# A nanobody against a putative universal stress protein from Nitrososphaera

The surface covered by the nanobody consisted of an exposed strand and the helices on either side, a mixture of nonpolar patches and charged side chains. The target was a putative universal stress family protein from Nitrososphaera, possibly just one domain of it. All structures and outcomes here were computed, and none was tested by experiment.

Target sequence: MAKPILVPHDGTEMSDRALDKAIEFARVLKSEIIIVHIVDSRFVPPSATLGLISEKTTLENAKTQLIRILKTGAEIMLKDRIQKAREGGVSARFLLGVGSPAEEIVSIANAEKAEMIIIGSRQLKATKMITLGSIARRVSETASCPVMIIR

Starting nanobody: QVQLQESGGGLVQAGGSLRLSCAASGNTRYIYSMGWYRQAPGKERELVAGITDDGSTKYADSVKGRFTISRDNAKNTVYLQMNSLKPEDTAVYYCAVGPSVSVSSGLGWAYWGQGTQVTVSS

Structure prediction before any mutation:
Amino acid sequence: MAKPILVPHDGTEMSDRALDKAIEFARVLKSEIIIVHIVDSRFVPPSATLGLISEKTTLENAKTQLIRILKTGAEIMLKDRIQKAREGGVSARFLLGVGSPAEEIVSIANAEKAEMIIIGSRQLKATKMITLGSIARRVSETASCPVMIIR
Amino acid sequence: QVQLQESGGGLVQAGGSLRLSCAASGNTRYIYSMGWYRQAPGKERELVAGITDDGSTKYADSVKGRFTISRDNAKNTVYLQMNSLKPEDTAVYYCAVGPSVSVSSGLGWAYWGQGTQVTVSS
């Protein structure tokens, strides 16, 4: 059974380019594609932003509901991309997590025994002095399987 | 990787009851929905029931009122209580789990069990 190709996706055009390339490879290799999105837990508002809520239980409920909303939006995007892969003749499924994106992507790649990770680059205004901890850079530094970065 | 352990199938007379169980183990942190599908000989696999981590459920019309889905989140286990069984319920029943935060058919299931046979005799 062929190992899956993991495709992190954040809804951007660069992620769509990565998915397009992954579809080409998956057709040839007869691999399944796993499309992954990670809700970055650092962007969940801190307690101070929700800060009129002083009760611990009420605060945790609000955080849970916000995460569910973000997951729901991500799921809509991911289902569209699964359909795109399936229309391209490739078997696909998605996973959706919460956490630090690069760490979660690598953890999923290991747990699913991915053949490779195909991930989009980011269009940033970067200076030479910004060694931006881009998700693609950190994934390529820490993954134990091949990583292909799509520009 | 997620492993699914199904149990509870078997042979039962029409009108009888069975309870299916499916326990998920491994990297279960991405499981939000759990459900049951079935496939009768010569037919396509169909959703029987699904349940989300917040308790929302969905049932096939053919089983509403007879089947009840439930889950134990602490054990990562989903159950299907099947009452008033009919011969047409005879099928292989598959546990499915996935990342969807709502019960939907088709695209939201990432892992599948190997299936358990349910046979309802007349």

Residues are numbered sequentially along each chain, without an antibody numbering scheme. The target's strand included Arg93 to Val98, with Arg68, Lys71, Glu75 and Lys79 on one helix and Glu104, Ile108, Ala111 and Glu112 on another. Changes were made only in the binder, and each mutant was compared with the parent, meaning the best design up to that point.

## The binding loops across the strand and helices

The Tyr30Val mutant was predicted to bind more weakly than the parent. In CDR1, the tyrosine had rested against the target's Gly97 and Ile108 and hydrogen-bonded to Glu104, whereas the mutant had no reliable placement. Valine is short and lacks a hydroxyl, so it probably could not fill both roles.

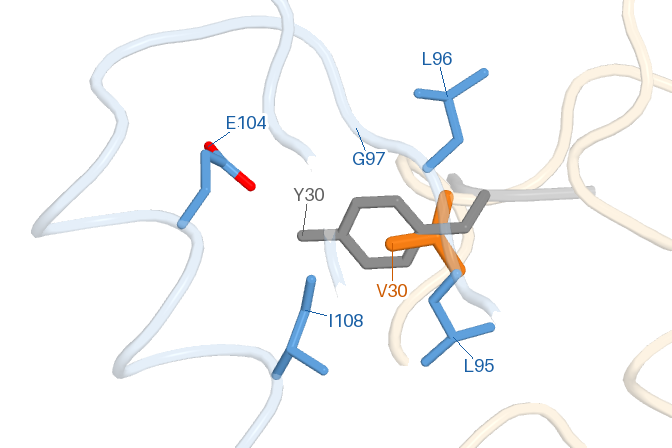
Tyr30Val near the target's Gly97, Glu104 and Ile108, with the old side chain gray, the new one orange and target residues blue. Here and below, any dashes link polar atoms that lie close in one sampled model; the text counts only contacts that most of the models share.

For Asn27Arg with Ser100Ile, predicted binding deteriorated sharply. Asn27 in CDR1 had lain against the target's Ala111, and Ser100 in CDR3 had hydrogen-bonded to Glu75. The mutant could not be positioned with confidence. Isoleucine cannot make that bond, although the bulky arginine may also have contributed.

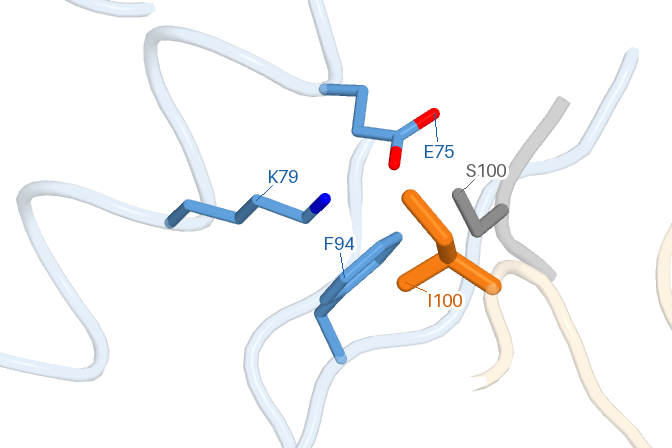
Ser100Ile, overlaid on the parent's pose, with the target's Glu75, Lys79 and Phe94.

Ser102Asn and Trp109Phe, both in CDR3, together made a tighter binder in the prediction, and this mutant became the parent. Position 102 only grazed the target's Glu75 before and after, and neither ring at 109 kept a steady contact. The binder's Gln1 and Asn27 even lost interactions with Ala111, and Asp53 lost its salt bridge to Arg68. The contacts did not explain the gain, and neither change could be credited alone.

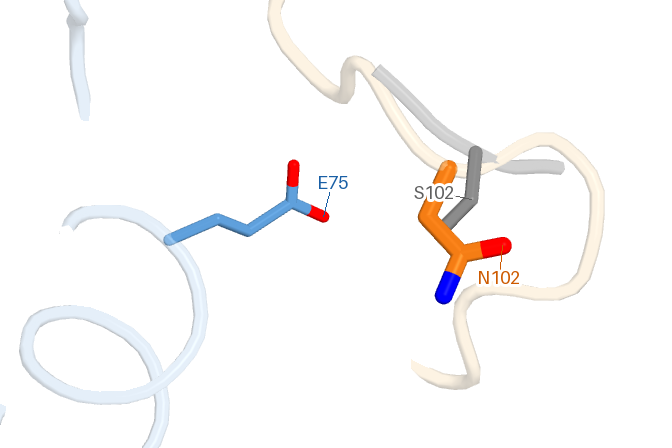
Ser102Asn beside the target's Glu75.

The mutant carrying Tyr30His and Val101Tyr was expected to bind far more weakly than the parent. Val101 in CDR3 had nestled against the target's Lys71, its backbone hydrogen-bonded to Glu75. No dependable pose emerged. Histidine may have been too short to bridge Ile108 and Glu104 as Tyr30 did, or the new tyrosine may have crowded the helix.

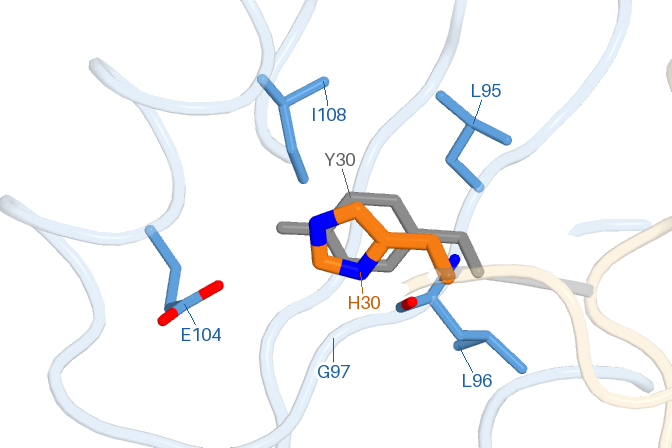
Tyr30His with the target's Gly97, Glu104 and Ile108.

With Tyr30Asn and Asp54Gln, computed binding fell steeply. Asp54 in CDR2 had leaned on the target's Arg68 and formed a salt bridge with it, which neutral glutamine cannot do. Asparagine, meanwhile, lacked the ring that had covered Gly97 and Ile108. Either loss could explain the mutant's uncertain placement.

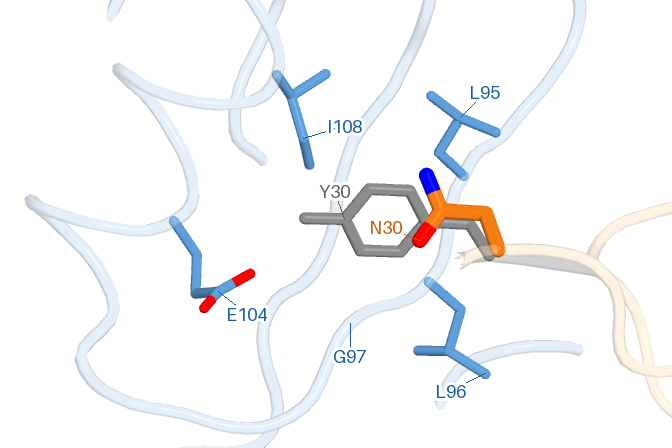
Tyr30Asn, superposed on the parent's pose, near the target's Gly97, Glu104 and Ile108.

## Contacts around the rim

Tyr111Glu, in CDR3, was predicted to make the binder much looser. The tyrosine had only brushed the target's Arg93 and Glu112, yet the mutant had no convincing pose. The new carboxylate may have been repelled by Glu112, or the ring may have supported the loop.

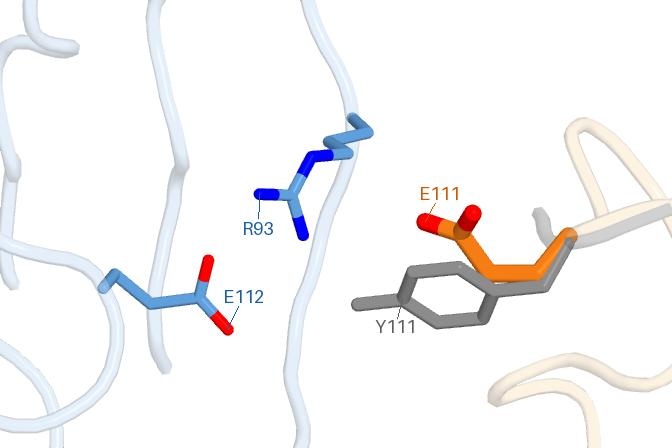
Tyr111Glu, overlaid on the parent's pose, with the target's Arg93 and Glu112.

The Asp53Glu mutant showed far weaker modelled binding than the parent. This CDR2 aspartate had made only marginal contact with the target's Lys71, and glutamate kept its charge while adding one methylene group. Even so, the complex could not be modelled reliably, a result the contacts left unexplained.

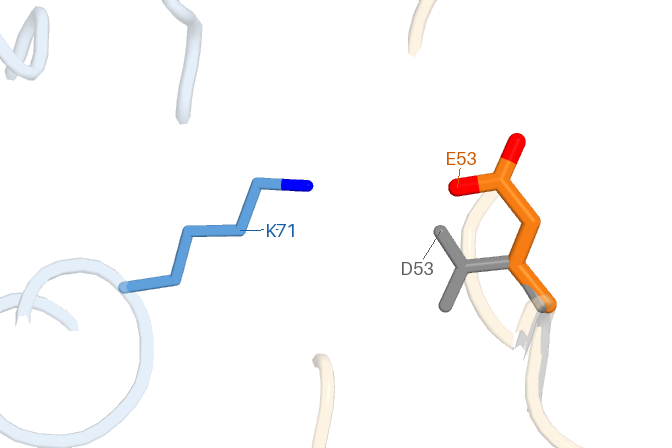
Asp53Glu, superposed on the parent's pose, beside the target's Lys71.

For Leu107Val, predicted binding held about steady, and the parent was kept. Leucine in CDR3 had lain against the target's Lys79, Ile82 and Phe94. Valine retained the latter two, while the binder's Tyr111 gained a hydrogen bond to Arg93. A smaller nonpolar side chain apparently sufficed for this hydrophobic patch.

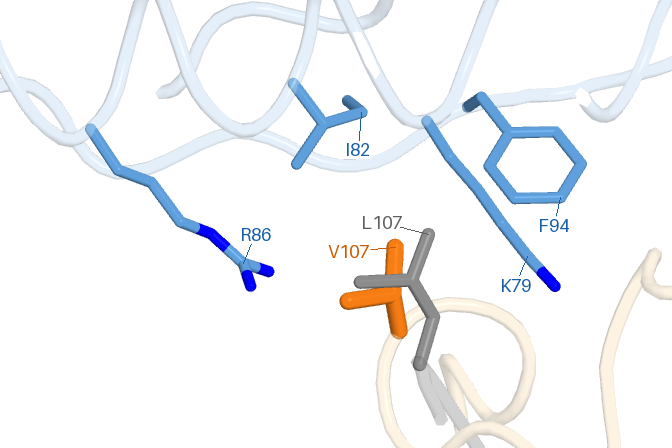
Leu107Val among the target's Lys79, Ile82, Arg86 and Phe94.

Tyr32Ile with Val101Asn gave a much looser binder in the calculation. Tyr32 in CDR1 had packed against the target's Lys71 and Leu96 and hydrogen-bonded to the Leu96 backbone, a bond that an isoleucine side chain cannot form. Asparagine put a polar amide where valine had met Lys71. The mutant found no well-defined position, and either change could have been responsible.

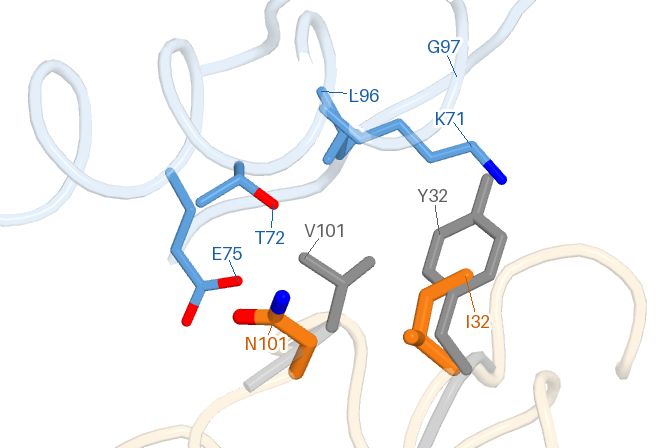
Tyr32Ile and Val101Asn, overlaid on the parent's pose, with the target's Lys71, Glu75 and Leu96.

The Gly106Arg mutant was predicted to bind far more weakly than the parent. The CDR3 glycine had just reached the target's Lys79, whereas arginine made no lasting contact. The binder's Gln1 and Tyr111 gained hydrogen bonds to Ala111 and Glu112, respectively, without offsetting the decline. The loop may have needed glycine's flexibility, or a positive charge may have been unwelcome near Lys79.

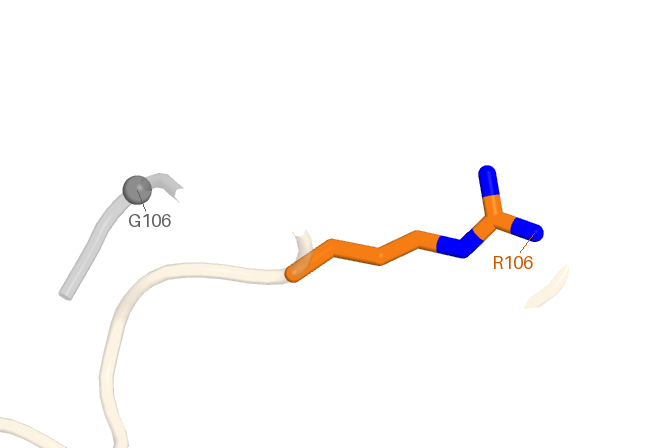
Gly106Arg, with the parent laid onto the mutant's pose and no target residue close enough to be drawn.

## Along the strand

With Ala110Asp in CDR3, predicted binding improved greatly, and this mutant became the parent. Alanine had made no steady contact, but aspartate settled against the target's Arg93, while the binder's Tyr32 lost its packing on Lys71. No salt bridge was identified at 110, although attraction between the opposite charges plausibly helped.

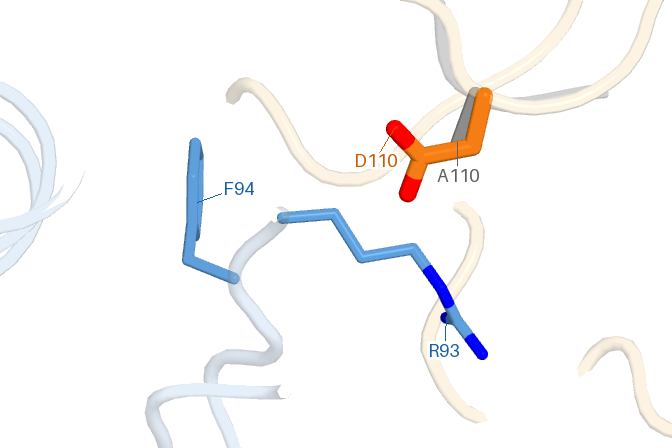
Ala110Asp beside the target's Arg93 and Phe94.

Arg29His and Pro99Ile together were expected to make the binder far looser. Arg29 in CDR1 had formed a salt bridge with the target's Glu104, and Pro99 in CDR3 had sat against Phe94. The mutant's placement was unreliable. Histidine is shorter than arginine and mostly uncharged, and isoleucine lacks proline's backbone constraint, so both were plausible causes.

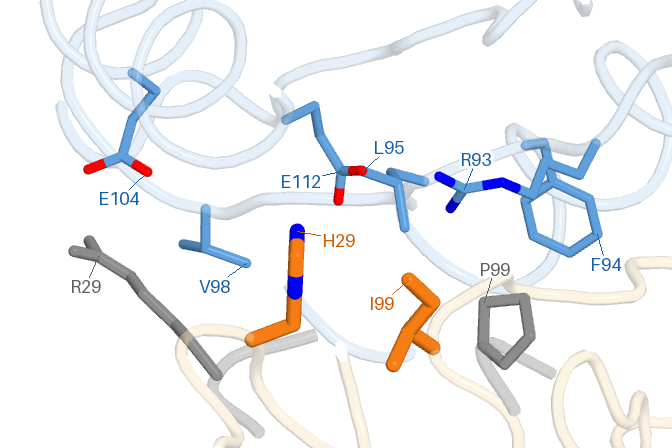
Arg29His and Pro99Ile, superposed on the parent's pose, with the target's Phe94, Leu95 and Glu104.

The Asp110Gln mutant showed weaker computed binding than the parent. Glutamine still lay against the target's Arg93, and it added hydrogen bonds to that residue and to the Phe94 backbone. Since aspartate outperformed both neutral alternatives, alanine and glutamine, its negative charge probably mattered more than extra hydrogen bonds.

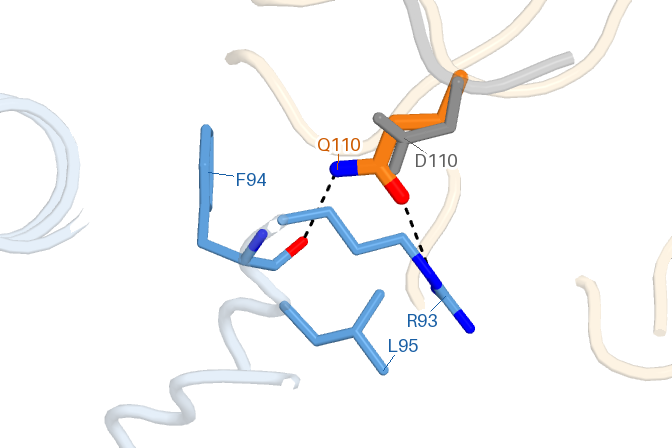
Asp110Gln with the target's Arg93, Phe94 and Leu95.

For Asn27Ser with Tyr32Leu, modelled binding declined. Serine gave up asparagine's slight contact with the target's Ala111 and Glu112. Leucine kept the packing on Leu96 but lost the hydrogen bond to its backbone, while the binder's Asn102 gained a backbone hydrogen bond to Glu75. The missing tyrosine hydroxyl was a reasonable suspect, though its effect was not isolated.

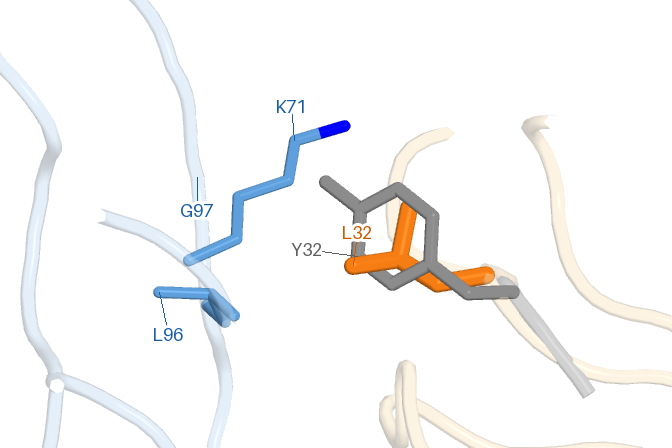
Tyr32Leu near the target's Lys71, Leu96 and Gly97.

## The charged helix and its neighbors

Asp53Asn with Asp54Met made the binder much looser in the prediction. In this parent, Asp53 formed a salt bridge with the target's Lys71, and Asp54 formed one with Arg68. The mutant had neither charge and no trustworthy pose, which suggested that this basic end of the helix favored an acidic CDR2.

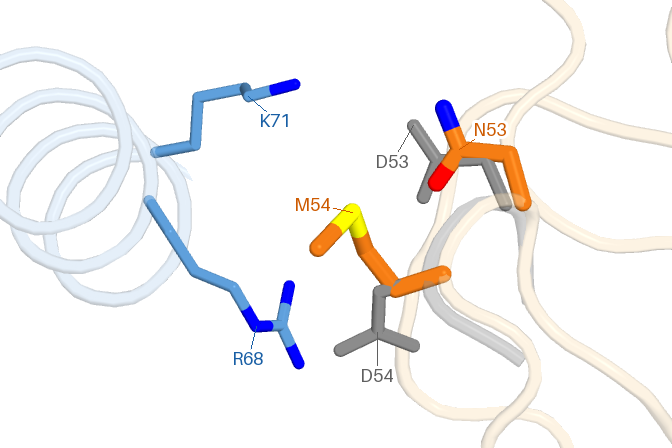
Asp53Asn and Asp54Met, overlaid on the parent's pose, with the target's Arg68 and Lys71.

The mutant combining Pro99Leu and Ser100Lys was predicted to bind far more weakly than the parent. Proline had contacted the target's Phe94 and serine had hydrogen-bonded to Glu75, but the mutant could not be placed with confidence. Although lysine could in principle pair with Glu75, the larger side chains may have crowded the site, or the loop may have lost its shape without proline.

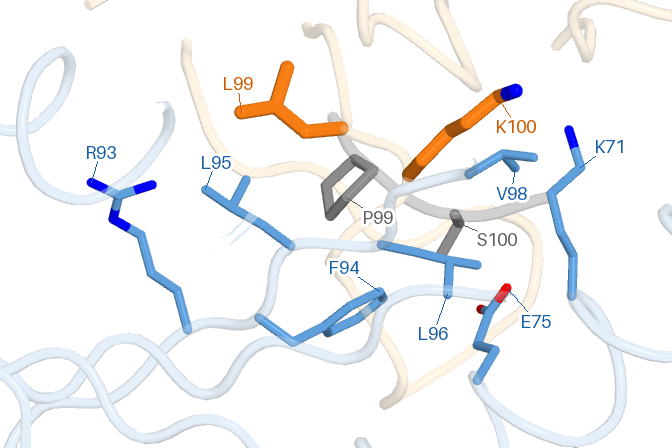
Pro99Leu and Ser100Lys, superposed on the parent's pose, near the target's Glu75, Phe94 and Leu96.

## What the surface favored

The best design overall carried Ser102Asn, Trp109Phe and Ala110Asp. It was predicted to bind far better than the starting nanobody, with moderate confidence in the modelled interface.

Final nanobody: QVQLQESGGGLVQAGGSLRLSCAASGNTRYIYSMGWYRQAPGKERELVAGITDDGSTKYADSVKGRFTISRDNAKNTVYLQMNSLKPEDTAVYYCAVGPSVNVSSGLGFDYWGQGTQVTVSS

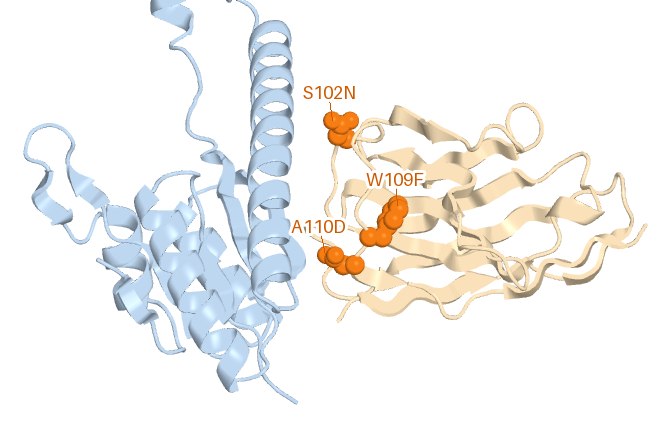
The final complex, with the target pale blue, the binder pale orange and the side chains that differ from the start as orange spheres.

The predictions favored a binder that covered the strand and complemented the charges around it. The clearest single-change evidence supported tyrosine at 30, spanning the target's Gly97, Ile108 and Glu104, and aspartate at 110, against Arg93. Aspartate at 53, facing Lys71, was preferred even over glutamate. Binder position 107 accepted either leucine or valine.

Evidence from paired changes was less specific, but it favored keeping the binder's Arg29 opposite Glu104, Asp54 opposite Arg68 and Tyr32 at Leu96. It also favored the compact run of Pro99, Ser100 and Val101, which met the target's Phe94, Glu75 and Lys71. Further along CDR3, Ser105 and Gly106 hydrogen-bonded to Lys79 in the final model.

The predictions argued against removing the binder's interface charges or tyrosine hydroxyls, enlarging positions 99 to 101, and placing arginine at 106 or glutamate at 111. Neither a light contact in the parent nor an added hydrogen bond in a mutant meant that a change would be tolerated.